The target is an ArsR/SmtB family transcription factor from an unclassified Rufibacter, possibly just one domain of it.

Target sequence: MDGSFARVANGLEMAGNAVRLKILFLLSEEQGLCVCDLSDILGVSVSAVSQHLRKMKDRSLIQSMKEGQTIYYSLSPEYGEVLRPFFQIVTESELAETV

Starting minibinder: SKRELVKFLLRVLRFRRRRTIRRIKAIEAKGNISKKDMMRYMRLKIRLAETFAKIRRMKFIRRKVNAAAGGGDDGDDADDQ

Predicted complex (target, then binder):
């Protein structure tokens, strides 16, 4: 009843956008990133990143934590356990035939 | 594409290096370094070394990807040294 398939479908729907997919990857690789960090790395405006973060937070894919005057984002624990191995497999698969 | 993926991964690694260096320097700037600060400092130094190694490996992969695509120029690597 907890909807494991629903949770996966929610994650896949959110990851179906290239910018959101890159944000999820970055949050899987780094422990906490603010909007400015994400904007800088992605080359995407702060406002666009903020809109994506809001959508993913509303869907419980990510969580936020305020530290001083800065809000940092990270993967929600349940999604992090799935996404980190997935991204590792995908990146290794894409690069495997290069070597 | 593989070229775009490699370029993106390098941007991520370079950001990690930059942030790690900033955090190390912030600890070095403190007058009194606690035991907790010293442990964090040592972990950051290890992370920095690992990040440099990953950058070198990713640059090697980029050369392979570029060669397979018919020889491209390469990226701008000036900041890595």
């Amino acid at each position: 009843m907890d909807g494991s398939f629903a949770r996966v479908a929610n994650g896949l729907e959110m990851a179906g956008n290239a910018v959101r997919l890159k944000i999820l990857f970055l949050l899987s690789e780094e422990q906490g990133l603010c909007v400015c960090d994400l904007s800088d790395i992605l080359g995407v405006s702060v406002s666009a990143v903020s809109q994506h973060l809001r959508k993913m937070k509303d869907r419980s894919l990510i969580q936020s934590m305020k530290e001083g005057q800065t809000i940092y984002y990270s993967l929600s624990p349940e999604y992090g356990e799935v996404l980190r191995p997935f991204f590792q497999i995908v990146t290794e698969s894409e690069l495997a035939e290069t070597v | 594409s593989k070229r775009e993926l490699v370029k993106f991964l390098l941007r991520v690694l370079r950001f990690r290096r930059r942030r790690t260096i900033r955090r190390i320097k912030a600890i070095e700037a403190k007058g009194n370094i606690s035991k907790k600060d010293m442990m964090r400092y040592m972990r950051l130094k290890i992370r920095l070394a690992e990040t440099f190694a990953k950058i070198r490996r990713m640059k090697f992969i980029r050369r392979k990807v570029n060669a397979a695509a018919g020889g491209g120029d390469d990226g701008d690597d000036a900041d890595d040294q």

All structures and binding outcomes here were predicted from models of the complex, not measured.

The first mutant combined F8L and L9I in the binder's first helix. F8 lay against target K22, F25, L26 and L42, and L9 against F25. For this variant, predicted affinity held about steady, so the starting design stayed. L8 kept only F25 and L26, I9 still met F25, and new contacts elsewhere, including a salt bridge from binder E4 to target K22, may have offset the lost ring.

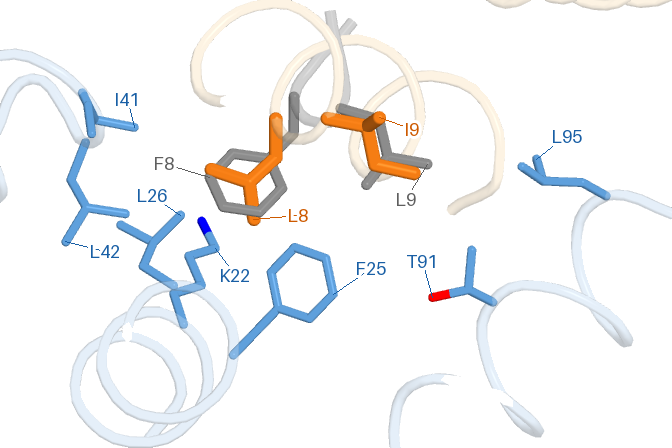
F8L and L9I beside target K22, F25, L26 and L42, with old side chains gray, new ones orange and target residues blue. Throughout, dashed lines are the polar contacts of just the one model drawn; the discussion ignores those that don't recur across predictions.

Next came F15V and K64W. F15, in the first helix, rested on target L33, D37 and I41, while K64, in the second, grazed T98. The pair was expected to weaken binding greatly. No reliable complex emerged, so either the lost ring or the added bulk could have been responsible.

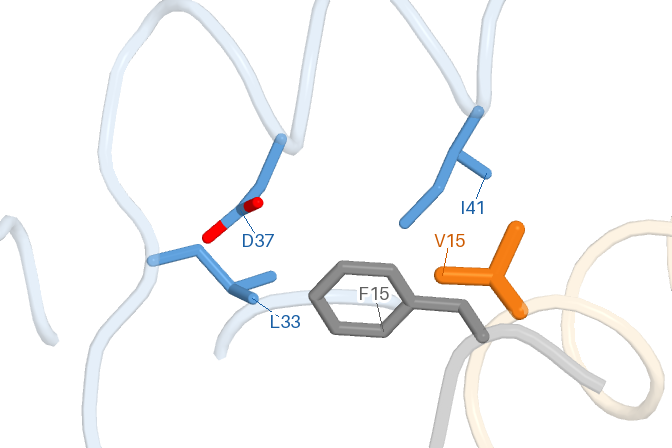
F15V beside target L33, D37 and I41.

K2L and F8W changed a lysine near the binder's N-terminus that brushed target E94, E97 and T98, and the ring lying on F25 and L26. With these, computed binding came out far weaker than for the starting design. The binder could not be placed with confidence. Tryptophan may have crowded the site, but its effect was not isolated.

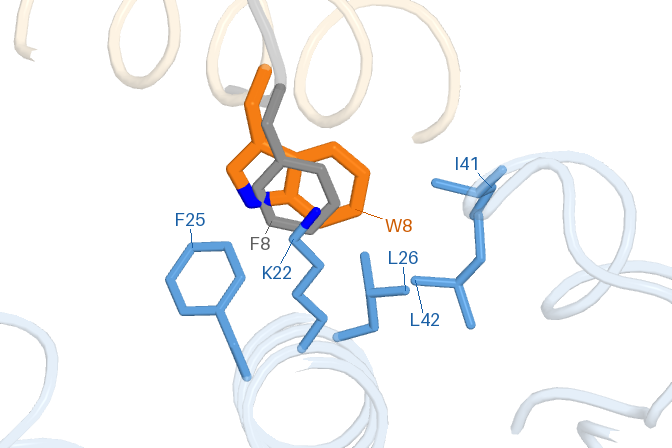
F8W beside target K22, F25, L26 and L42.

F8L returned with R11P, replacing a first-helix arginine that hydrogen-bonded to the backbone of target D40 and I41. Carrying both, the binder was impaired in predicted binding and had no dependable placement. Since F8L had been tolerated earlier, I suspect the proline, which cannot make those bonds and disrupts the middle of a helix.

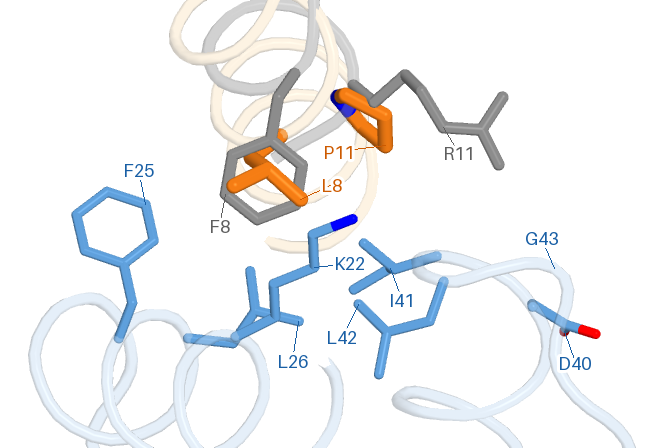
F8L and R11P beside target F25, L26, D40 and I41.

V12E and F15Y altered neighboring turns of that helix, where V12 touched target L26 and F15 covered L33, D37 and I41. This was likely a poorer binder than the starting design. Its position was uncertain, though a glutamate would plausibly sit badly between hydrophobic L26 and acidic E29 and E30.

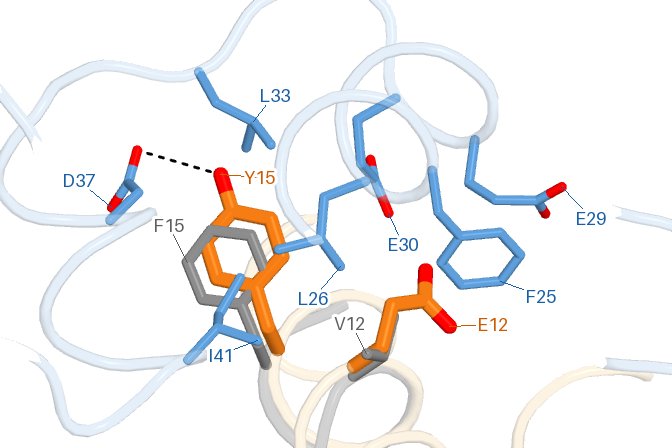
V12E and F15Y beside target L26, E29, E30, L33 and D37.

L5P and V65L followed. L5, early in the first helix, contacted target E94 and L95, and V65, in the second, contacted T98. The computed verdict was improved binding, making this the best design so far. P5 met V90 and L95, while L65 had no consistent partner. Binder K2 and V6 reached L95, and E4 paired with target K22. Proline is easier to accommodate near a helix's start and may have resettled this end, but neither mutation was tested alone.

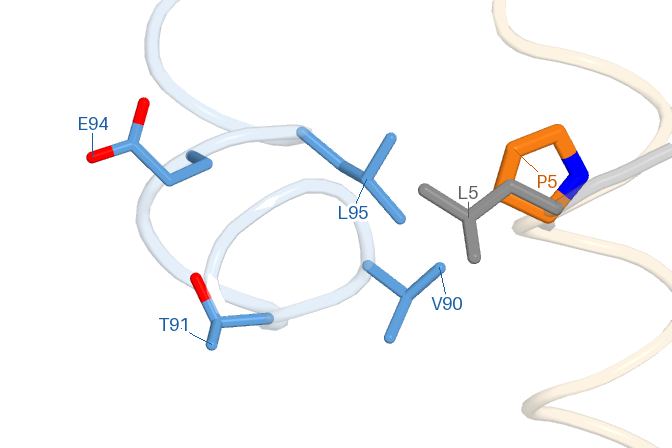
L5P beside target V90, E94 and L95.

On that background, R11H and F15Y replaced the arginine bonded to the target's D40 and I41 backbone and the ring over L33. For this variant, predicted affinity declined sharply. No trustworthy arrangement was found; histidine may be too short to stand in for arginine, although the tyrosine could also have contributed.

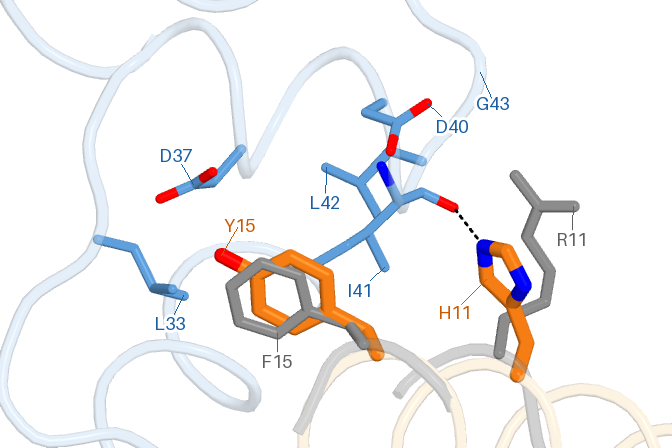
R11H and F15Y beside target L33, D37, D40 and I41.

R11Q was then paired with R19H. Besides R11's backbone bonds, this involved R19, further along the helix, which formed a salt bridge with target E30 and a hydrogen bond to the G32 backbone. The mutations were expected to weaken binding severely. The complex was unresolved, perhaps because both reduced positive charge facing an acidic surface.

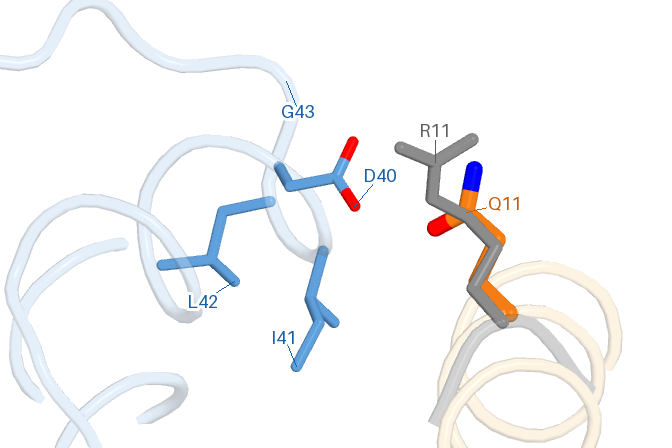
R11Q beside target D40, I41, L42 and G43.

F15H and R16S changed the ring on target L33, D37 and I41 and the adjacent arginine, which paired with E29. With them, modelled binding came out much weaker than for the best design so far. The model offered no credible placement, but losing hydrophobic surface and a salt bridge together would be a reasonable explanation.

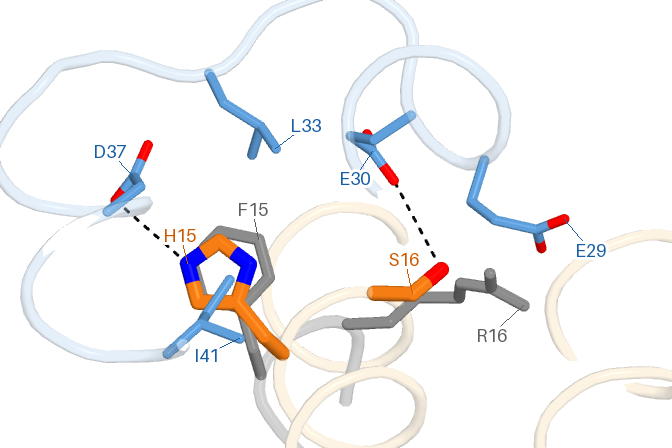
F15H and R16S beside target E29, E30, L33, D37 and I41.

K2N and R11E replaced the lysine now lying against target L95 and T98 and the arginine at the D40 and I41 backbone. Carrying these, the binder was badly impaired in predicted binding, with no convincing docked position. Glutamate cannot donate arginine's hydrogen bonds and would probably be repelled by D40.

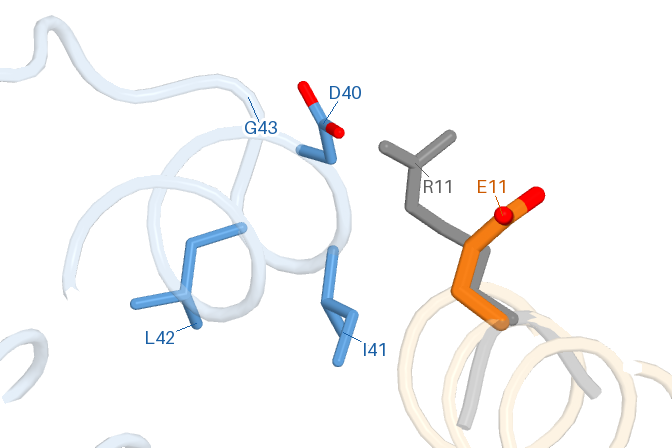
R11E beside target D40, I41, L42 and G43.

K2S changed only the lysine against target L95 and T98. The result was likely a poorer binder than the best design so far. Serine just skimmed E94, and binder P5 and V6 both lost L95, suggesting that the long lysine helped seat this end of the helix.

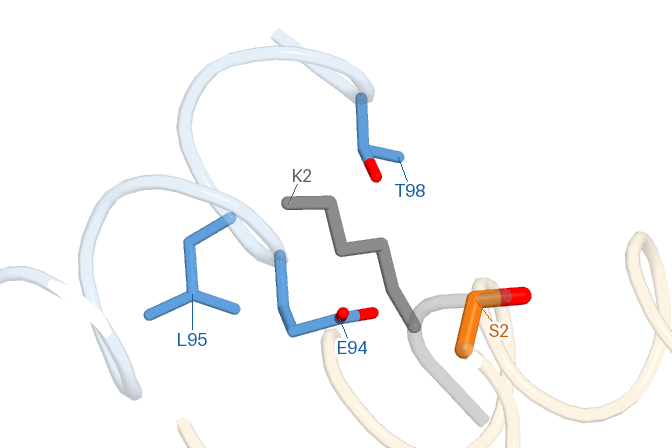
K2S beside target E94, L95 and T98.

V12Y put a large aromatic residue where valine had touched only target L26. The predicted verdict was improved binding, and it became the best design so far. Y12 spread across F25, L26, E29, E30 and I41 and hydrogen-bonded to E30. Binder R19 gained a salt bridge to D37 and R47 a bond to the E29 backbone, although P5 and V6 left L95 and R16 lost E30. Tyrosine seemed to suit a hydrophobic patch with an acidic rim, filling space that valine had left empty.

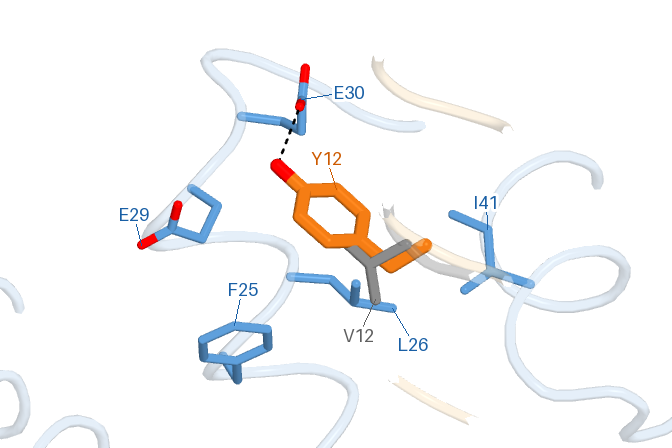
V12Y beside target F25, L26, E29, E30 and I41.

F8Y then added a hydroxyl to the binder ring lying among target K22, F25, L26 and L42. For this variant, computed affinity declined. Y8 kept those neighbors and even hydrogen-bonded to the K22 backbone, so the contacts did not explain the loss. Burying the hydroxyl may have cost more than the bond returned.

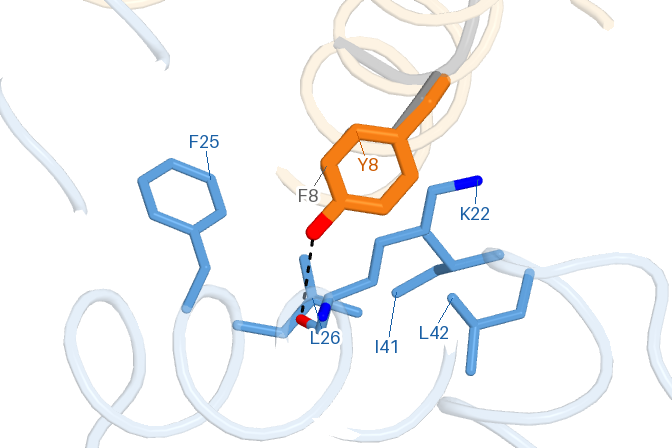
F8Y beside target K22, F25, L26 and L42.

F15V, this time alone, shortened the side chain spanning target L33, D37 and I41. It was expected to weaken binding. Valine retained only I41, which suggested that this position needs a large side chain to reach L33 and D37.

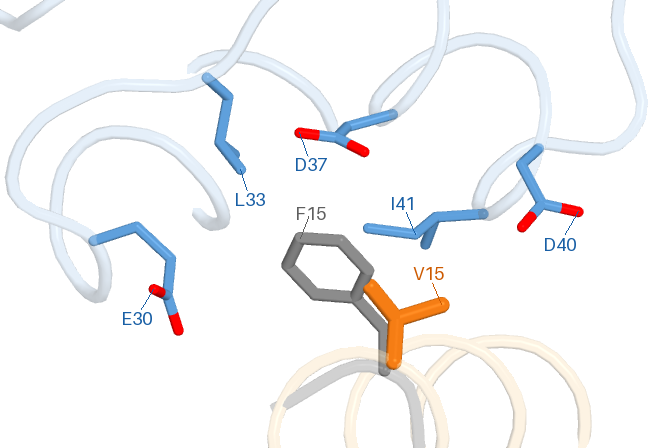
F15V beside target L33, D37 and I41.

F15Y and R19G changed that same ring and the arginine now engaging target E30, D37 and the G32 backbone. With both, predicted binding came out weaker than for the best design so far. Y15 kept the ring's contacts and added a hydrogen bond to D37, but G19 held nothing, and binder R47 lost its bond to E29. Losing the arginine for a helix-loosening glycine seemed the likelier cause, though tyrosine was never tested alone here.

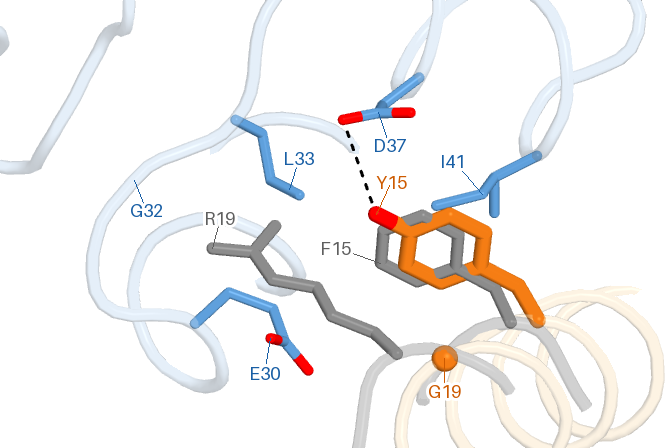
F15Y and R19G beside target E30, G32, L33, D37 and I41.

F15W and M58L enlarged the ring over target L33, D37 and I41 and replaced a second-helix methionine that only brushed L95. Carrying these, the binder was improved in modelled binding and became the best design so far. W15 extended to E30, and L58 settled against L95. Binder K54 also reached L95 and L9 reached E94, while R19 lost its G32 bond. Fuller packing at either site could account for the gain.

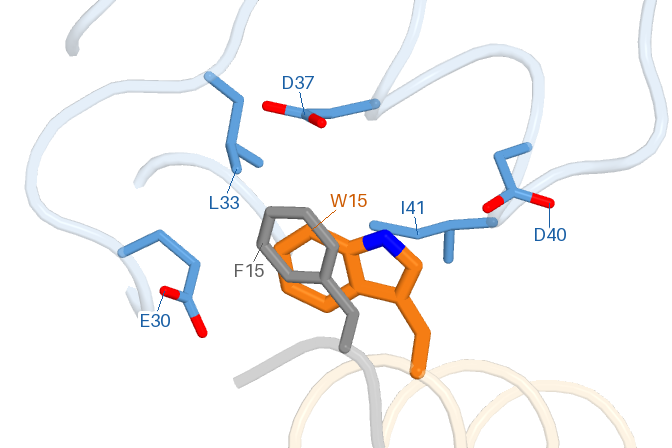
F15W beside target E30, L33, D37 and I41.

K2V and R19W were applied to that design, in which K2 lay along target E94 and formed a salt bridge with E97, and R19 paired with D37. This was likely a poorer binder than the best design so far. V2 scarcely reached the glutamates, W19 found no lasting partner, and binder W15 lost E30. Hydrophobic residues apparently could not replace these charge pairs.

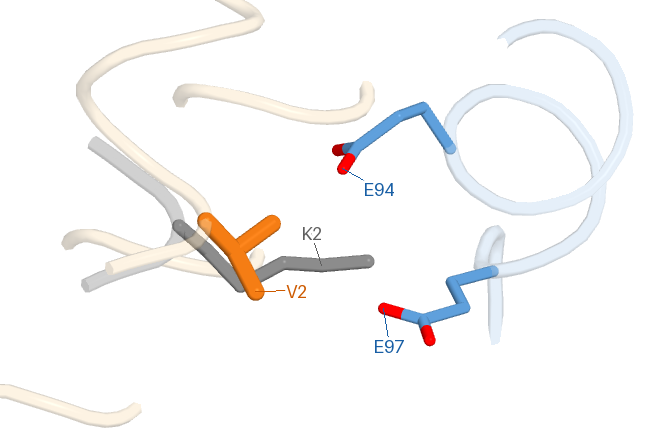
K2V beside target E94 and E97.

R11M and K64I replaced residues that hydrogen-bonded to the target backbone, R11 at D40 and I41, and K64 at T98. The computed verdict was reduced binding. M11 only glanced off I41 and L42, and I64 made no sustained contact. Neither side chain can donate a hydrogen bond, which probably explained the decline.

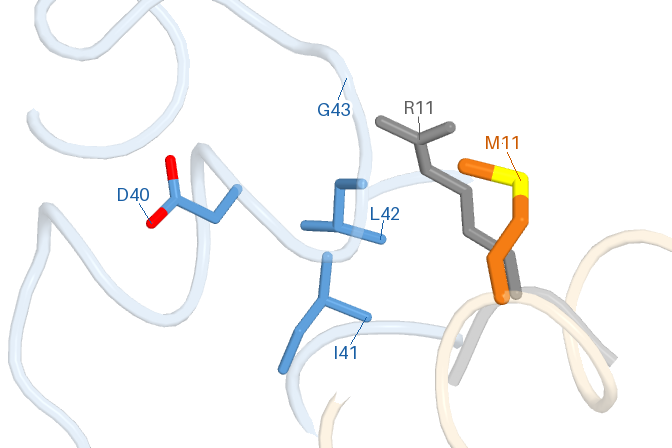
R11M beside target D40, I41, L42 and G43.

The best design overall carried L5P, V12Y, F15W, M58L and V65L. It had a confidently modelled interface and was predicted to bind far better than the start.

Final sequence: SKREPVKFLLRYLRWRRRRTIRRIKAIEAKGNISKKDMMRYMRLKIRLAETFAKIRRLKFIRRKLNAAAGGGDDGDDADDQ

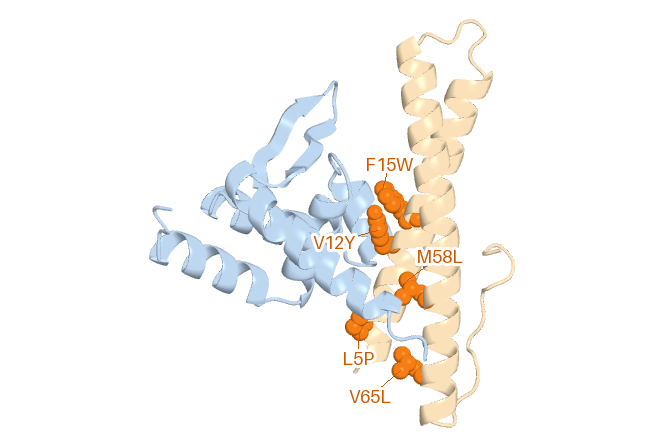
The final complex, with the target pale blue, the binder pale orange and side chains that differ from the start as orange spheres.

For this target, the predictions favor a helix with an aromatic center flanked by positive charge. Binder position 8 suits phenylalanine against target F25, L26 and L42; leucine was tolerated alongside L9I, whereas tyrosine fared worse. Position 12 favors tyrosine, the one improvement traced to a single mutation. Position 15 needs a large side chain over L33, D37 and I41, with tryptophan in the best design. From the second helix, L58 and I61 supply hydrophobic contact with target L95.

Around that center, the models favor keeping binder R11 for the D40 and I41 backbone, R16 for E29, R19 for D37 and K2 for the acidic C-terminal stretch. Every mutant that replaced one of these fared worse, although only K2 was changed alone. They argue against shrinking position 15, placing acids at 11 or 12, putting proline or glycine in the middle of the binding helix, and trading those basic residues for hydrophobic ones.